Scientist: The target is a J domain-containing protein from Gammaproteobacteria.

Target sequence: MKWRNISSTYKDRIAELSKQLDRDPFSVLGVNASASDEEIRLAYRKRVRAYHPDKQDEFVRLHAQEVVKIVNTAYERICRIRGM

Starting nanobody, numbered sequentially along the chain: QVQLQESGGGLVQAGGSLRLSCAASERTSSILFMGWFRQGPGKEREFAAAIDVDSGFTYYADSVKGRFTISRDNDKNTVYLQMNSLKPDDTAVYYCAASKNVTLSRLSNPDAWDYWGQGTQVTVSS

This is the structural model for those sequences.
Amino acid sequence: MKWRNISSTYKDRIAELSKQLDRDPFSVLGVNASASDEEIRLAYRKRVRAYHPDKQDEFVRLHAQEVVKIVNTAYERICRIRGM
Amino acid sequence: QVQLQESGGGLVQAGGSLRLSCAASERTSSILFMGWFRQGPGKEREFAAAIDVDSGFTYYADSVKGRFTISRDNDKNTVYLQMNSLKPDDTAVYYCAASKNVTLSRLSNPDAWDYWGQGTQVTVSS
Repeated sequence: MKWRNISSTYKDRIAELSKQLDRDPFSVLGVNASASDEEIRLAYRKRVRAYHPDKQDEFVRLHAQEVVKIVNTAYERICRIRGM
Repeated sequence: QVQLQESGGGLVQAGGSLRLSCAASERTSSILFMGWFRQGPGKEREFAAAIDVDSGFTYYADSVKGRFTISRDNDKNTVYLQMNSLKPDDTAVYYCAASKNVTLSRLSNPDAWDYWGQGTQVTVSS
């Protein structure tokens, strides 16, 4: 699969994810606010792993880096909210 | 176990449109990606499209980009494949797939996907 041709929607999708982060950090990890701490940790680790940057393609790597930054921020906010 | 239920396949004339649906059985989704693969006559199963079910990022094979659109519903249990400008070469069995663990670099690899539907036939006549 070639990825390089998704760049036209890239900024819009990142902006939407950033707005989602501001509204509901739990939704960025794909969990409900009622999720257990363990479910939250698992969801976080899965997302970081799925978007782990690699060196196969510069665009894929940069896309992954941007997503992981937002995911990390969501997790940090949830940890403060939940006392984790 | 995640069960996938496909619908929407059929016969259509070239230039036409079809919309496929795939419902996942799991309410509290641990699914990370859902997507579509297709297998044409005498060919190997090939990647068509995928969506990150939470963020909505979409990914397409070059052969379908601009013609197919993958999306999901508000409940995040169903994904759709809107197929426009269909060509005879799009004739295939279309399989819905889901994964809890696939990574971006492996989206096009069928072995990276954990759950599969039984497939729905799409036939595009000239």

Every structure and binding outcome here comes from computation rather than experiment.

How does Val102→Met affect the binder's recognition of the target?

Colleague: Predicted recognition improves, so this becomes the parent sequence. In CDR3, valine grazes target Ala50, while methionine brushes Arg49 too. The backbone of binder Lys100 gains a hydrogen bond to target Lys46, but packing against target Ile6, Ala50 and Tyr51 is lost elsewhere. These mixed changes don't clearly explain the improvement.

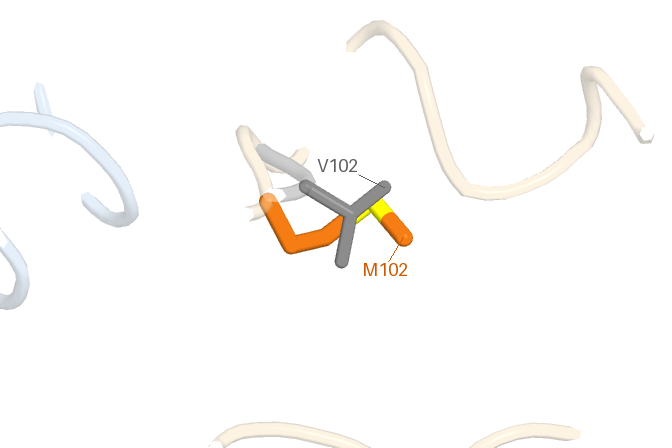
Val102→Met, with the old side chain gray and the new one orange; target residues, blue in close-ups, are too distant to appear. Each close-up shows one of several predicted models, with close polar atoms joined by dashes; the text follows the consensus of the predictions, so the two can differ.

Scientist: Should Phe33→Ile be considered a gain-of-binding variant?

Colleague: No, predicted binding drops sharply. This CDR1 phenylalanine packs against target Tyr51, and with isoleucine no reliable pose emerges. A shorter, branched side chain probably cannot replace the ring's broad face.

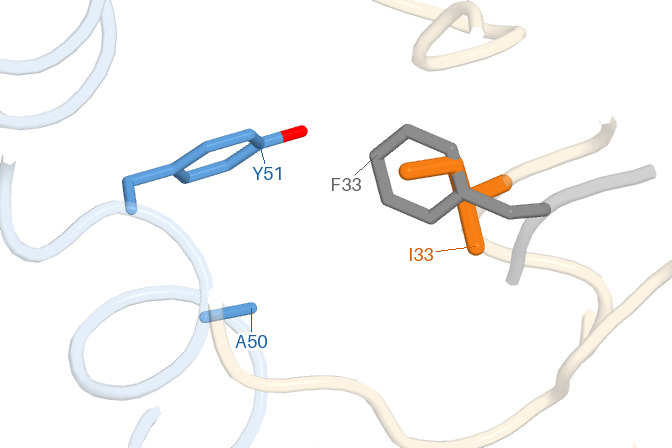
Phe33→Ile beside target Ala50 and Tyr51.

Scientist: Describe the change in predicted affinity from Phe33→Tyr.

Colleague: Predicted affinity falls steeply, and the complex cannot be placed with confidence. Tyrosine keeps the ring that meets target Tyr51, so aromaticity alone is insufficient. The added hydroxyl may lack room or a polar partner.

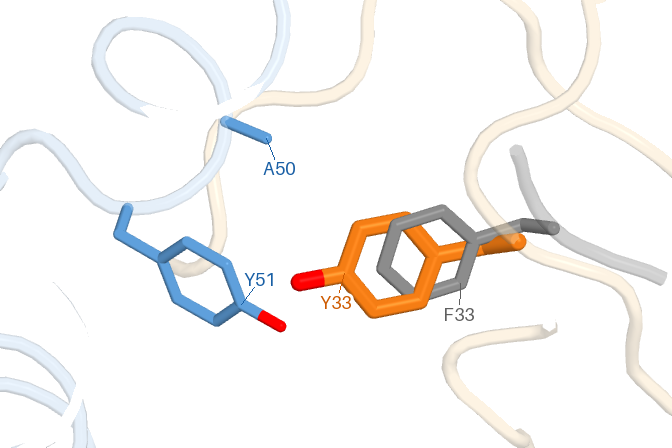
Phe33→Tyr near target Ala50 and Tyr51.

Scientist: What does Phe33→Leu do to recognition?

Colleague: Modelled recognition suffers badly, again without a dependable pose. Leucine is hydrophobic but neither flat nor as large. Together, these substitutions suggest that packing on target Tyr51 depends on phenylalanine's particular shape.

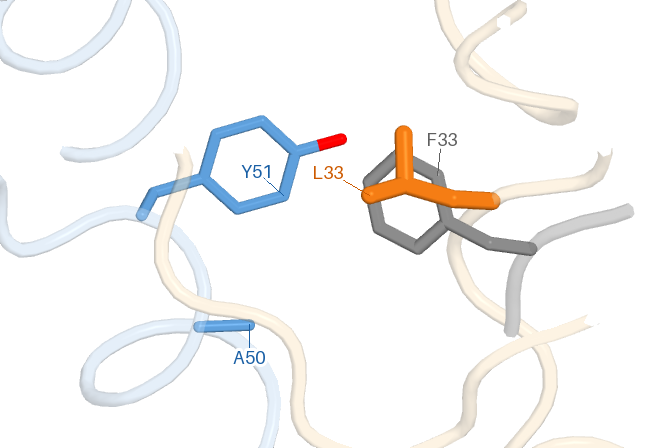
Phe33→Leu with target Ala50 and Tyr51.

Scientist: Does Tyr59→Asn count as a gain in binding?

Colleague: No, a large loss is predicted, and the docking becomes uncertain. This CDR2 tyrosine packs on target Trp3 and His63 and hydrogen-bonds to Tyr51 and His63. Asparagine can form hydrogen bonds, but probably lacks the reach and packing surface.

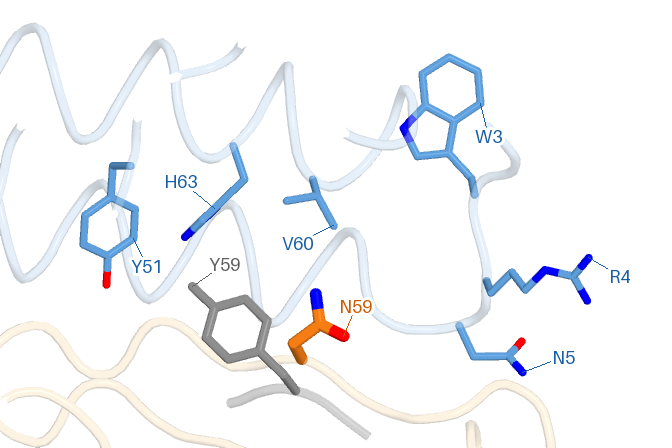
Tyr59→Asn among target Trp3, Tyr51, Val60 and His63.

Scientist: How does predicted affinity change with Phe57→Gly?

Colleague: It falls sharply, with no trustworthy pose. In CDR2, Phe57 covers target Tyr10, Arg13, Ile14, His63 and Val67. Glycine removes the whole side chain, presumably uncovering that largely nonpolar surface and loosening the loop.

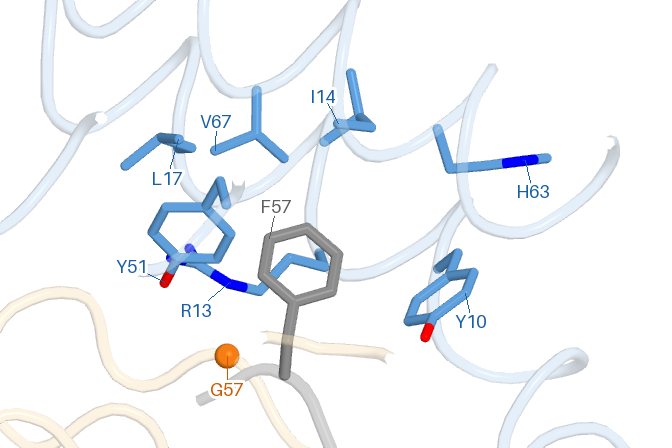
Phe57→Gly facing target Tyr10, Arg13, Ile14, His63 and Val67.

Scientist: Help me understand the effect of Leu32→Val on recognition.

Colleague: Predicted recognition suffers. The CDR1 leucine only skims target Lys46 and Arg47, and valine skims those plus Ala50. Binder Asp54 and Tyr59 gain packing on target Gly30 and Ile6, respectively, but binder Lys100 loses its backbone hydrogen bond to Lys46, which may account for the decline.

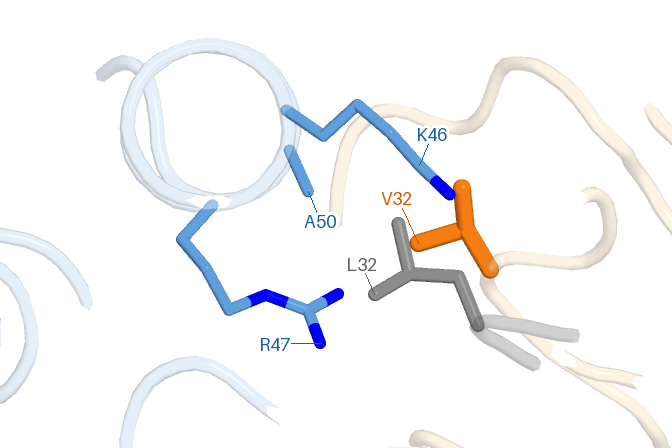
Leu32→Val beside target Lys46, Arg47 and Ala50.

Scientist: Is Asp52→Ser a gain-of-binding variant?

Colleague: No, it is predicted to lose heavily, and no convincing pose remains. This CDR2 aspartate forms a salt bridge with target Arg47 and a hydrogen bond to Tyr51. Serine is shorter and neutral, so it cannot supply the charge pairing and may not reach the tyrosine.

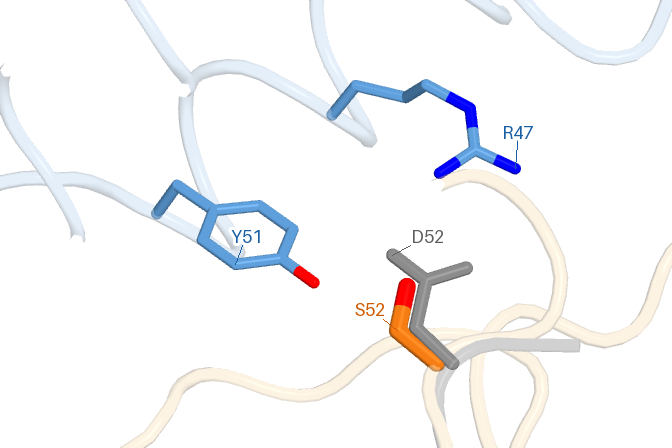
Asp52→Ser laid onto the parent's pose, with target Arg47 and Tyr51.

Scientist: What happens to predicted affinity with Asp54→Glu?

Colleague: It holds about steady, so the parent sequence stays. Aspartate at this CDR2 position packs and forms a salt bridge with target Arg47, whereas the longer glutamate rests against Gly30. That bridge seems dispensable, at least when the negative charge remains.

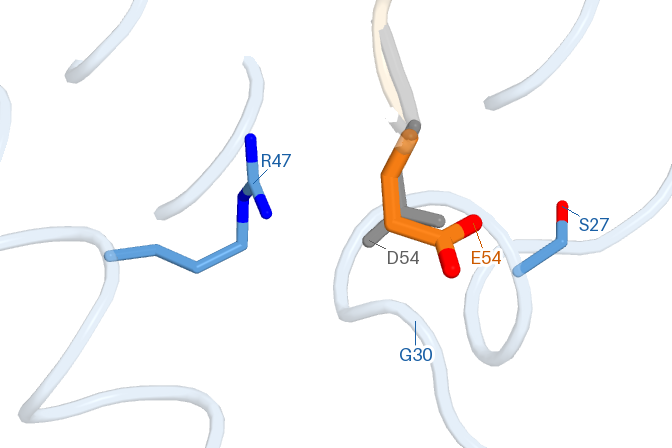
Asp54→Glu near target Ser27, Gly30 and Arg47.

Scientist: How well does the binder recognise the target with Lys100→Arg?

Colleague: Modelled recognition looks essentially the same, and lysine stays. Both residues hydrogen-bond to target Lys46 through the CDR3 backbone, which likely explains why the side-chain exchange matters little. Binder Asp54 stops packing on target Arg47, at no evident cost.

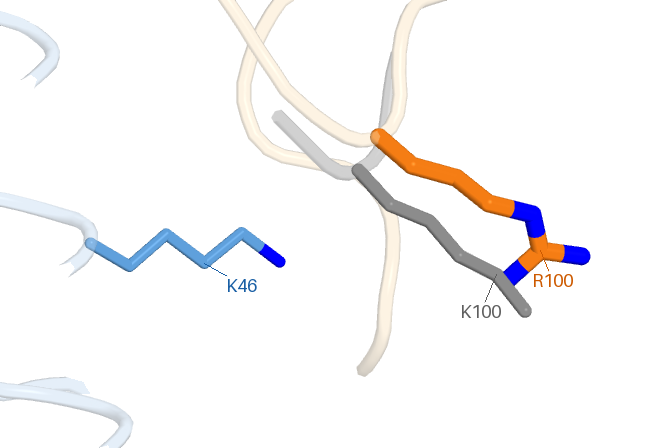
Lys100→Arg beside target Lys46.

Scientist: Would you class Tyr59→His as gaining binding?

Colleague: No, computed binding is far weaker and the pose is unresolved. Histidine offers a polar ring, but a smaller one. It probably cannot both pack on target Trp3 and His63 and span tyrosine's hydrogen bonds to Tyr51 and His63.

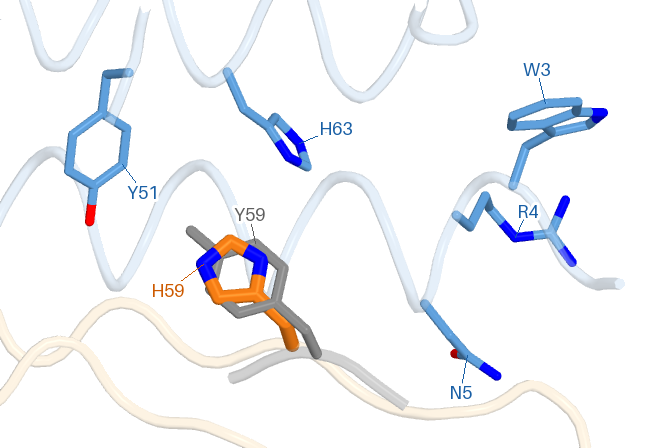
Tyr59→His among target Trp3, Tyr51 and His63.

Scientist: Describe the predicted affinity after Phe57→Thr.

Colleague: It drops a long way, leaving no credible pose. Threonine is small and partly polar, and seems unable to cover the patch around target Ile14 and Val67 that phenylalanine occupies. As with glycine, too little nonpolar surface is a plausible cause.

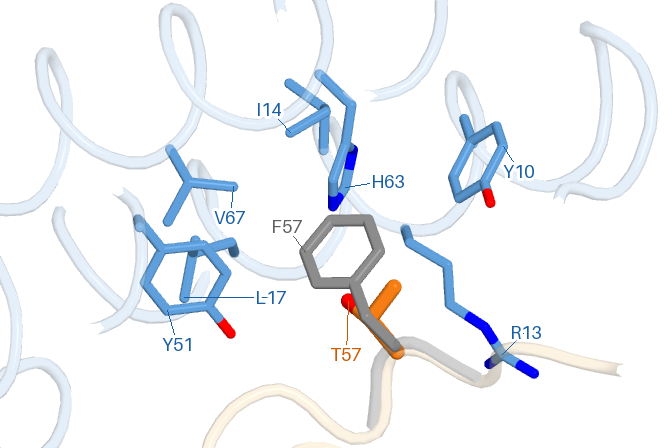
Phe57→Thr facing target Arg13, Ile14, Leu17 and Val67.

Scientist: What effect does Tyr59→Glu have on recognition?

Colleague: Predicted recognition suffers, though less than with asparagine or histidine, and the pose is again uncertain. Glutamate can accept hydrogen bonds but has no ring to lay against target Trp3 and His63. All three replacements suggest that tyrosine's combination of ring and hydroxyl matters.

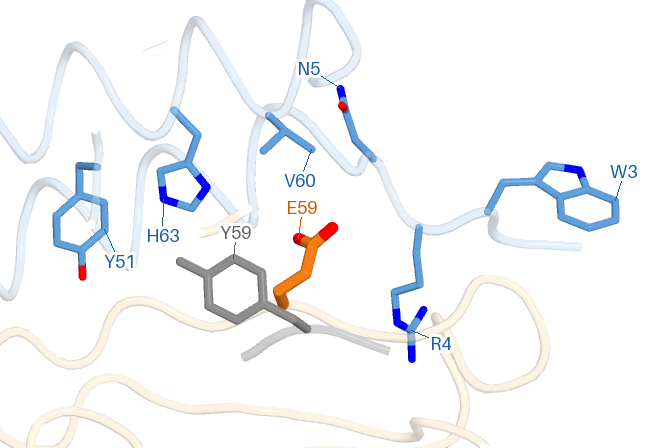
Tyr59→Glu with target Trp3, Tyr51, Val60 and His63.

Scientist: Should Ser55→Met be considered a gain-of-binding variant?

Colleague: Yes, the predicted gain is large, and it joins Met102 in the parent sequence. The CDR2 serine only grazes target Arg13, Leu17 and Tyr51. Methionine packs against Leu17, Val28, Tyr51, Val67 and Val71, apparently filling a hydrophobic pocket that serine leaves vacant. Next door, binder Asp54 shifts its packing from target Arg47 to Gly30.

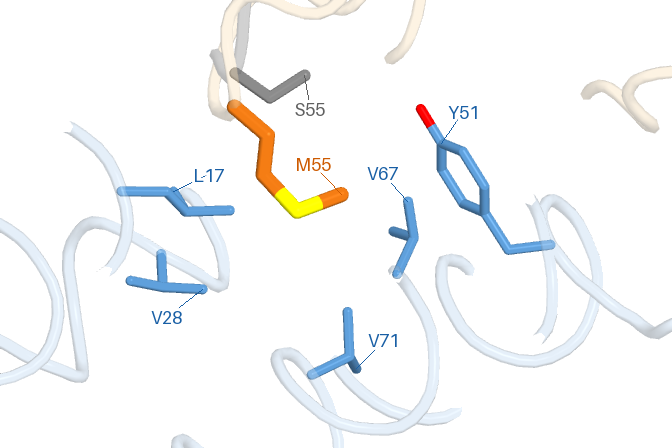
Ser55→Met among target Leu17, Val28, Tyr51, Val67 and Val71.

Scientist: How does predicted affinity respond to Phe57→Met?

Colleague: It rises, and this substitution is carried forward too. With Met55 present, phenylalanine touches target Tyr10, Arg13, Ile14, Leu17, His63 and Val67, while methionine keeps only Arg13, Ile14 and Leu17. Binder Tyr59 also loses its hydrogen bond to target Tyr51, so added contact is not the explanation. Binder Arg72 no longer lies close to target Arg13, which may relieve charge repulsion. Unlike glycine or threonine, methionine still offers a long nonpolar side chain.

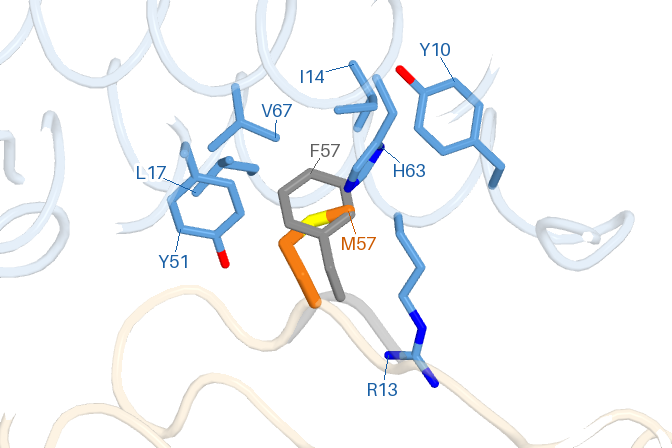
Phe57→Met beside target Tyr10, Arg13, Ile14, Leu17, His63 and Val67.

Scientist: In this trial, what does Met55→Ser mean for recognition?

Colleague: Modelled recognition suffers greatly. Serine keeps contact with target Leu17 but gives up Val28, Tyr51, Val67 and Val71, and binder Phe33 stops packing on Tyr51. Filling the pocket appears just as important with methionine at binder position 57.

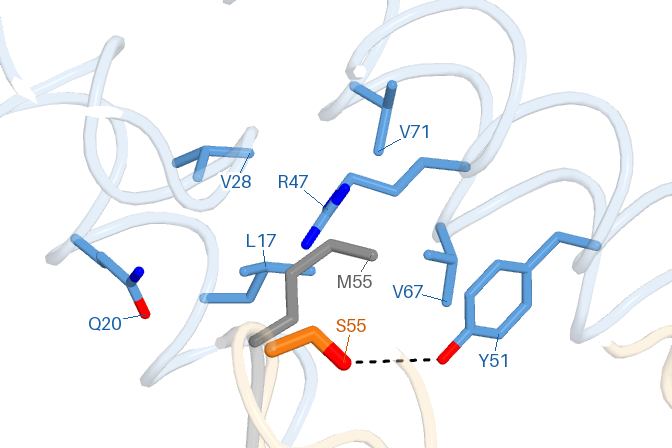
Met55→Ser with target Leu17, Val28, Tyr51, Val67 and Val71.

Scientist: Does Ala112→Glu qualify as a gain in binding?

Colleague: No, its predicted effect is about neutral, and alanine stays. Neither residue at this CDR3 position makes lasting contact with the target, so the added charge presumably has nothing to pair with.

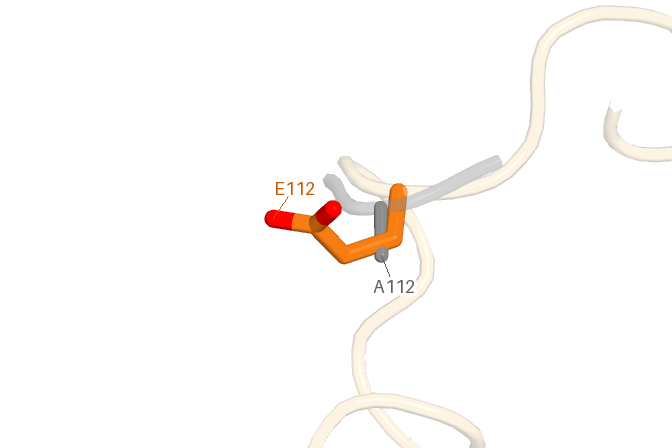
Ala112→Glu, with no target residue near enough to draw.

Scientist: Describe the change in predicted affinity from Met55→Ile.

Colleague: It falls steeply. Isoleucine still packs on target Leu17, Val28 and Tyr51 but misses Val67 and Val71, and binder Phe33 loses contact with Tyr51. Binder Asp52 regains its salt bridge to target Arg47, and Asp54 and Tyr59 add packing on Arg47 and Ile6, respectively, without making up the difference. The pocket seems to require methionine's unbranched reach as well as its hydrophobicity.

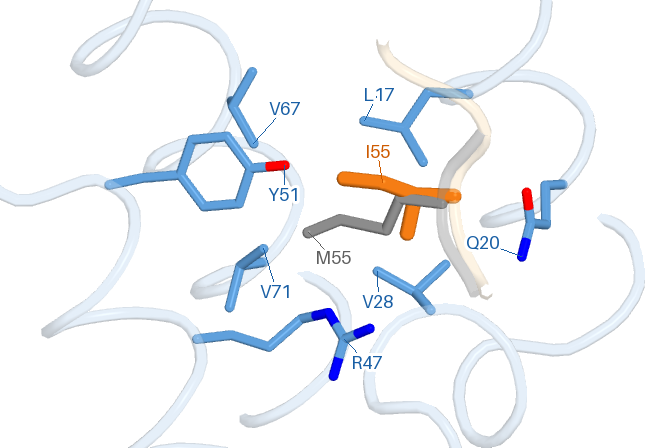
Met55→Ile among target Leu17, Val28, Tyr51, Val67 and Val71.

Scientist: Which design comes out best overall?

Colleague: The one carrying Ser55→Met + Phe57→Met + Val102→Met. It is predicted to bind far better than the starting nanobody, with a confidently modelled interface.

Final sequence: QVQLQESGGGLVQAGGSLRLSCAASERTSSILFMGWFRQGPGKEREFAAAIDVDMGMTYYADSVKGRFTISRDNDKNTVYLQMNSLKPDDTAVYYCAASKNMTLSRLSNPDAWDYWGQGTQVTVSS

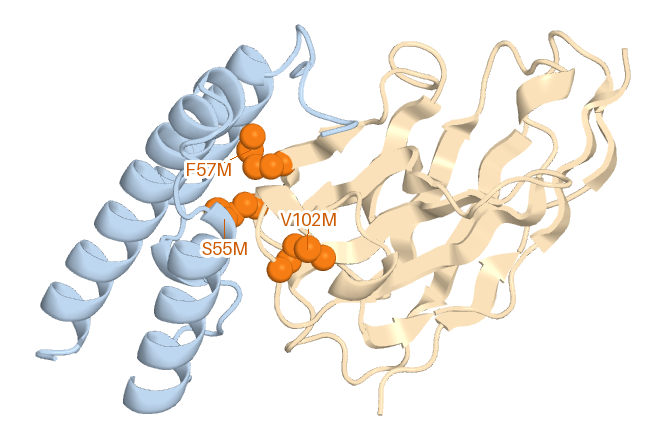
The final complex, with the target pale blue, the binder pale orange and the substituted side chains as orange spheres.

Scientist: What does this target want from a binder?

Colleague: The predictions favor a long, flexible, nonpolar side chain at binder position 55, where methionine reaches target Leu17, Val28, Tyr51, Val67 and Val71. Beside it, position 57 needs a sizeable hydrophobic residue over target Arg13, Ile14 and Leu17, with methionine preferred to phenylalanine once Met55 is present.

Target Tyr51 is a hub, also meeting the ring of binder Phe33, a hydrogen bond from Asp52 and packing from Leu104, which no trial varies. Binder Tyr59 supplies a ring against target Trp3 and His63 and a hydrogen bond to His63. At the margins, Leu32 and Met102 are favored over valine, for less certain reasons, while Glu54, Arg100 and Glu112 are each tolerated in the binder without benefit.

The predictions argue against serine or isoleucine at 55, small residues at 57, removing the carboxylate at 52, and replacing Phe33 or Tyr59, even with another aromatic residue.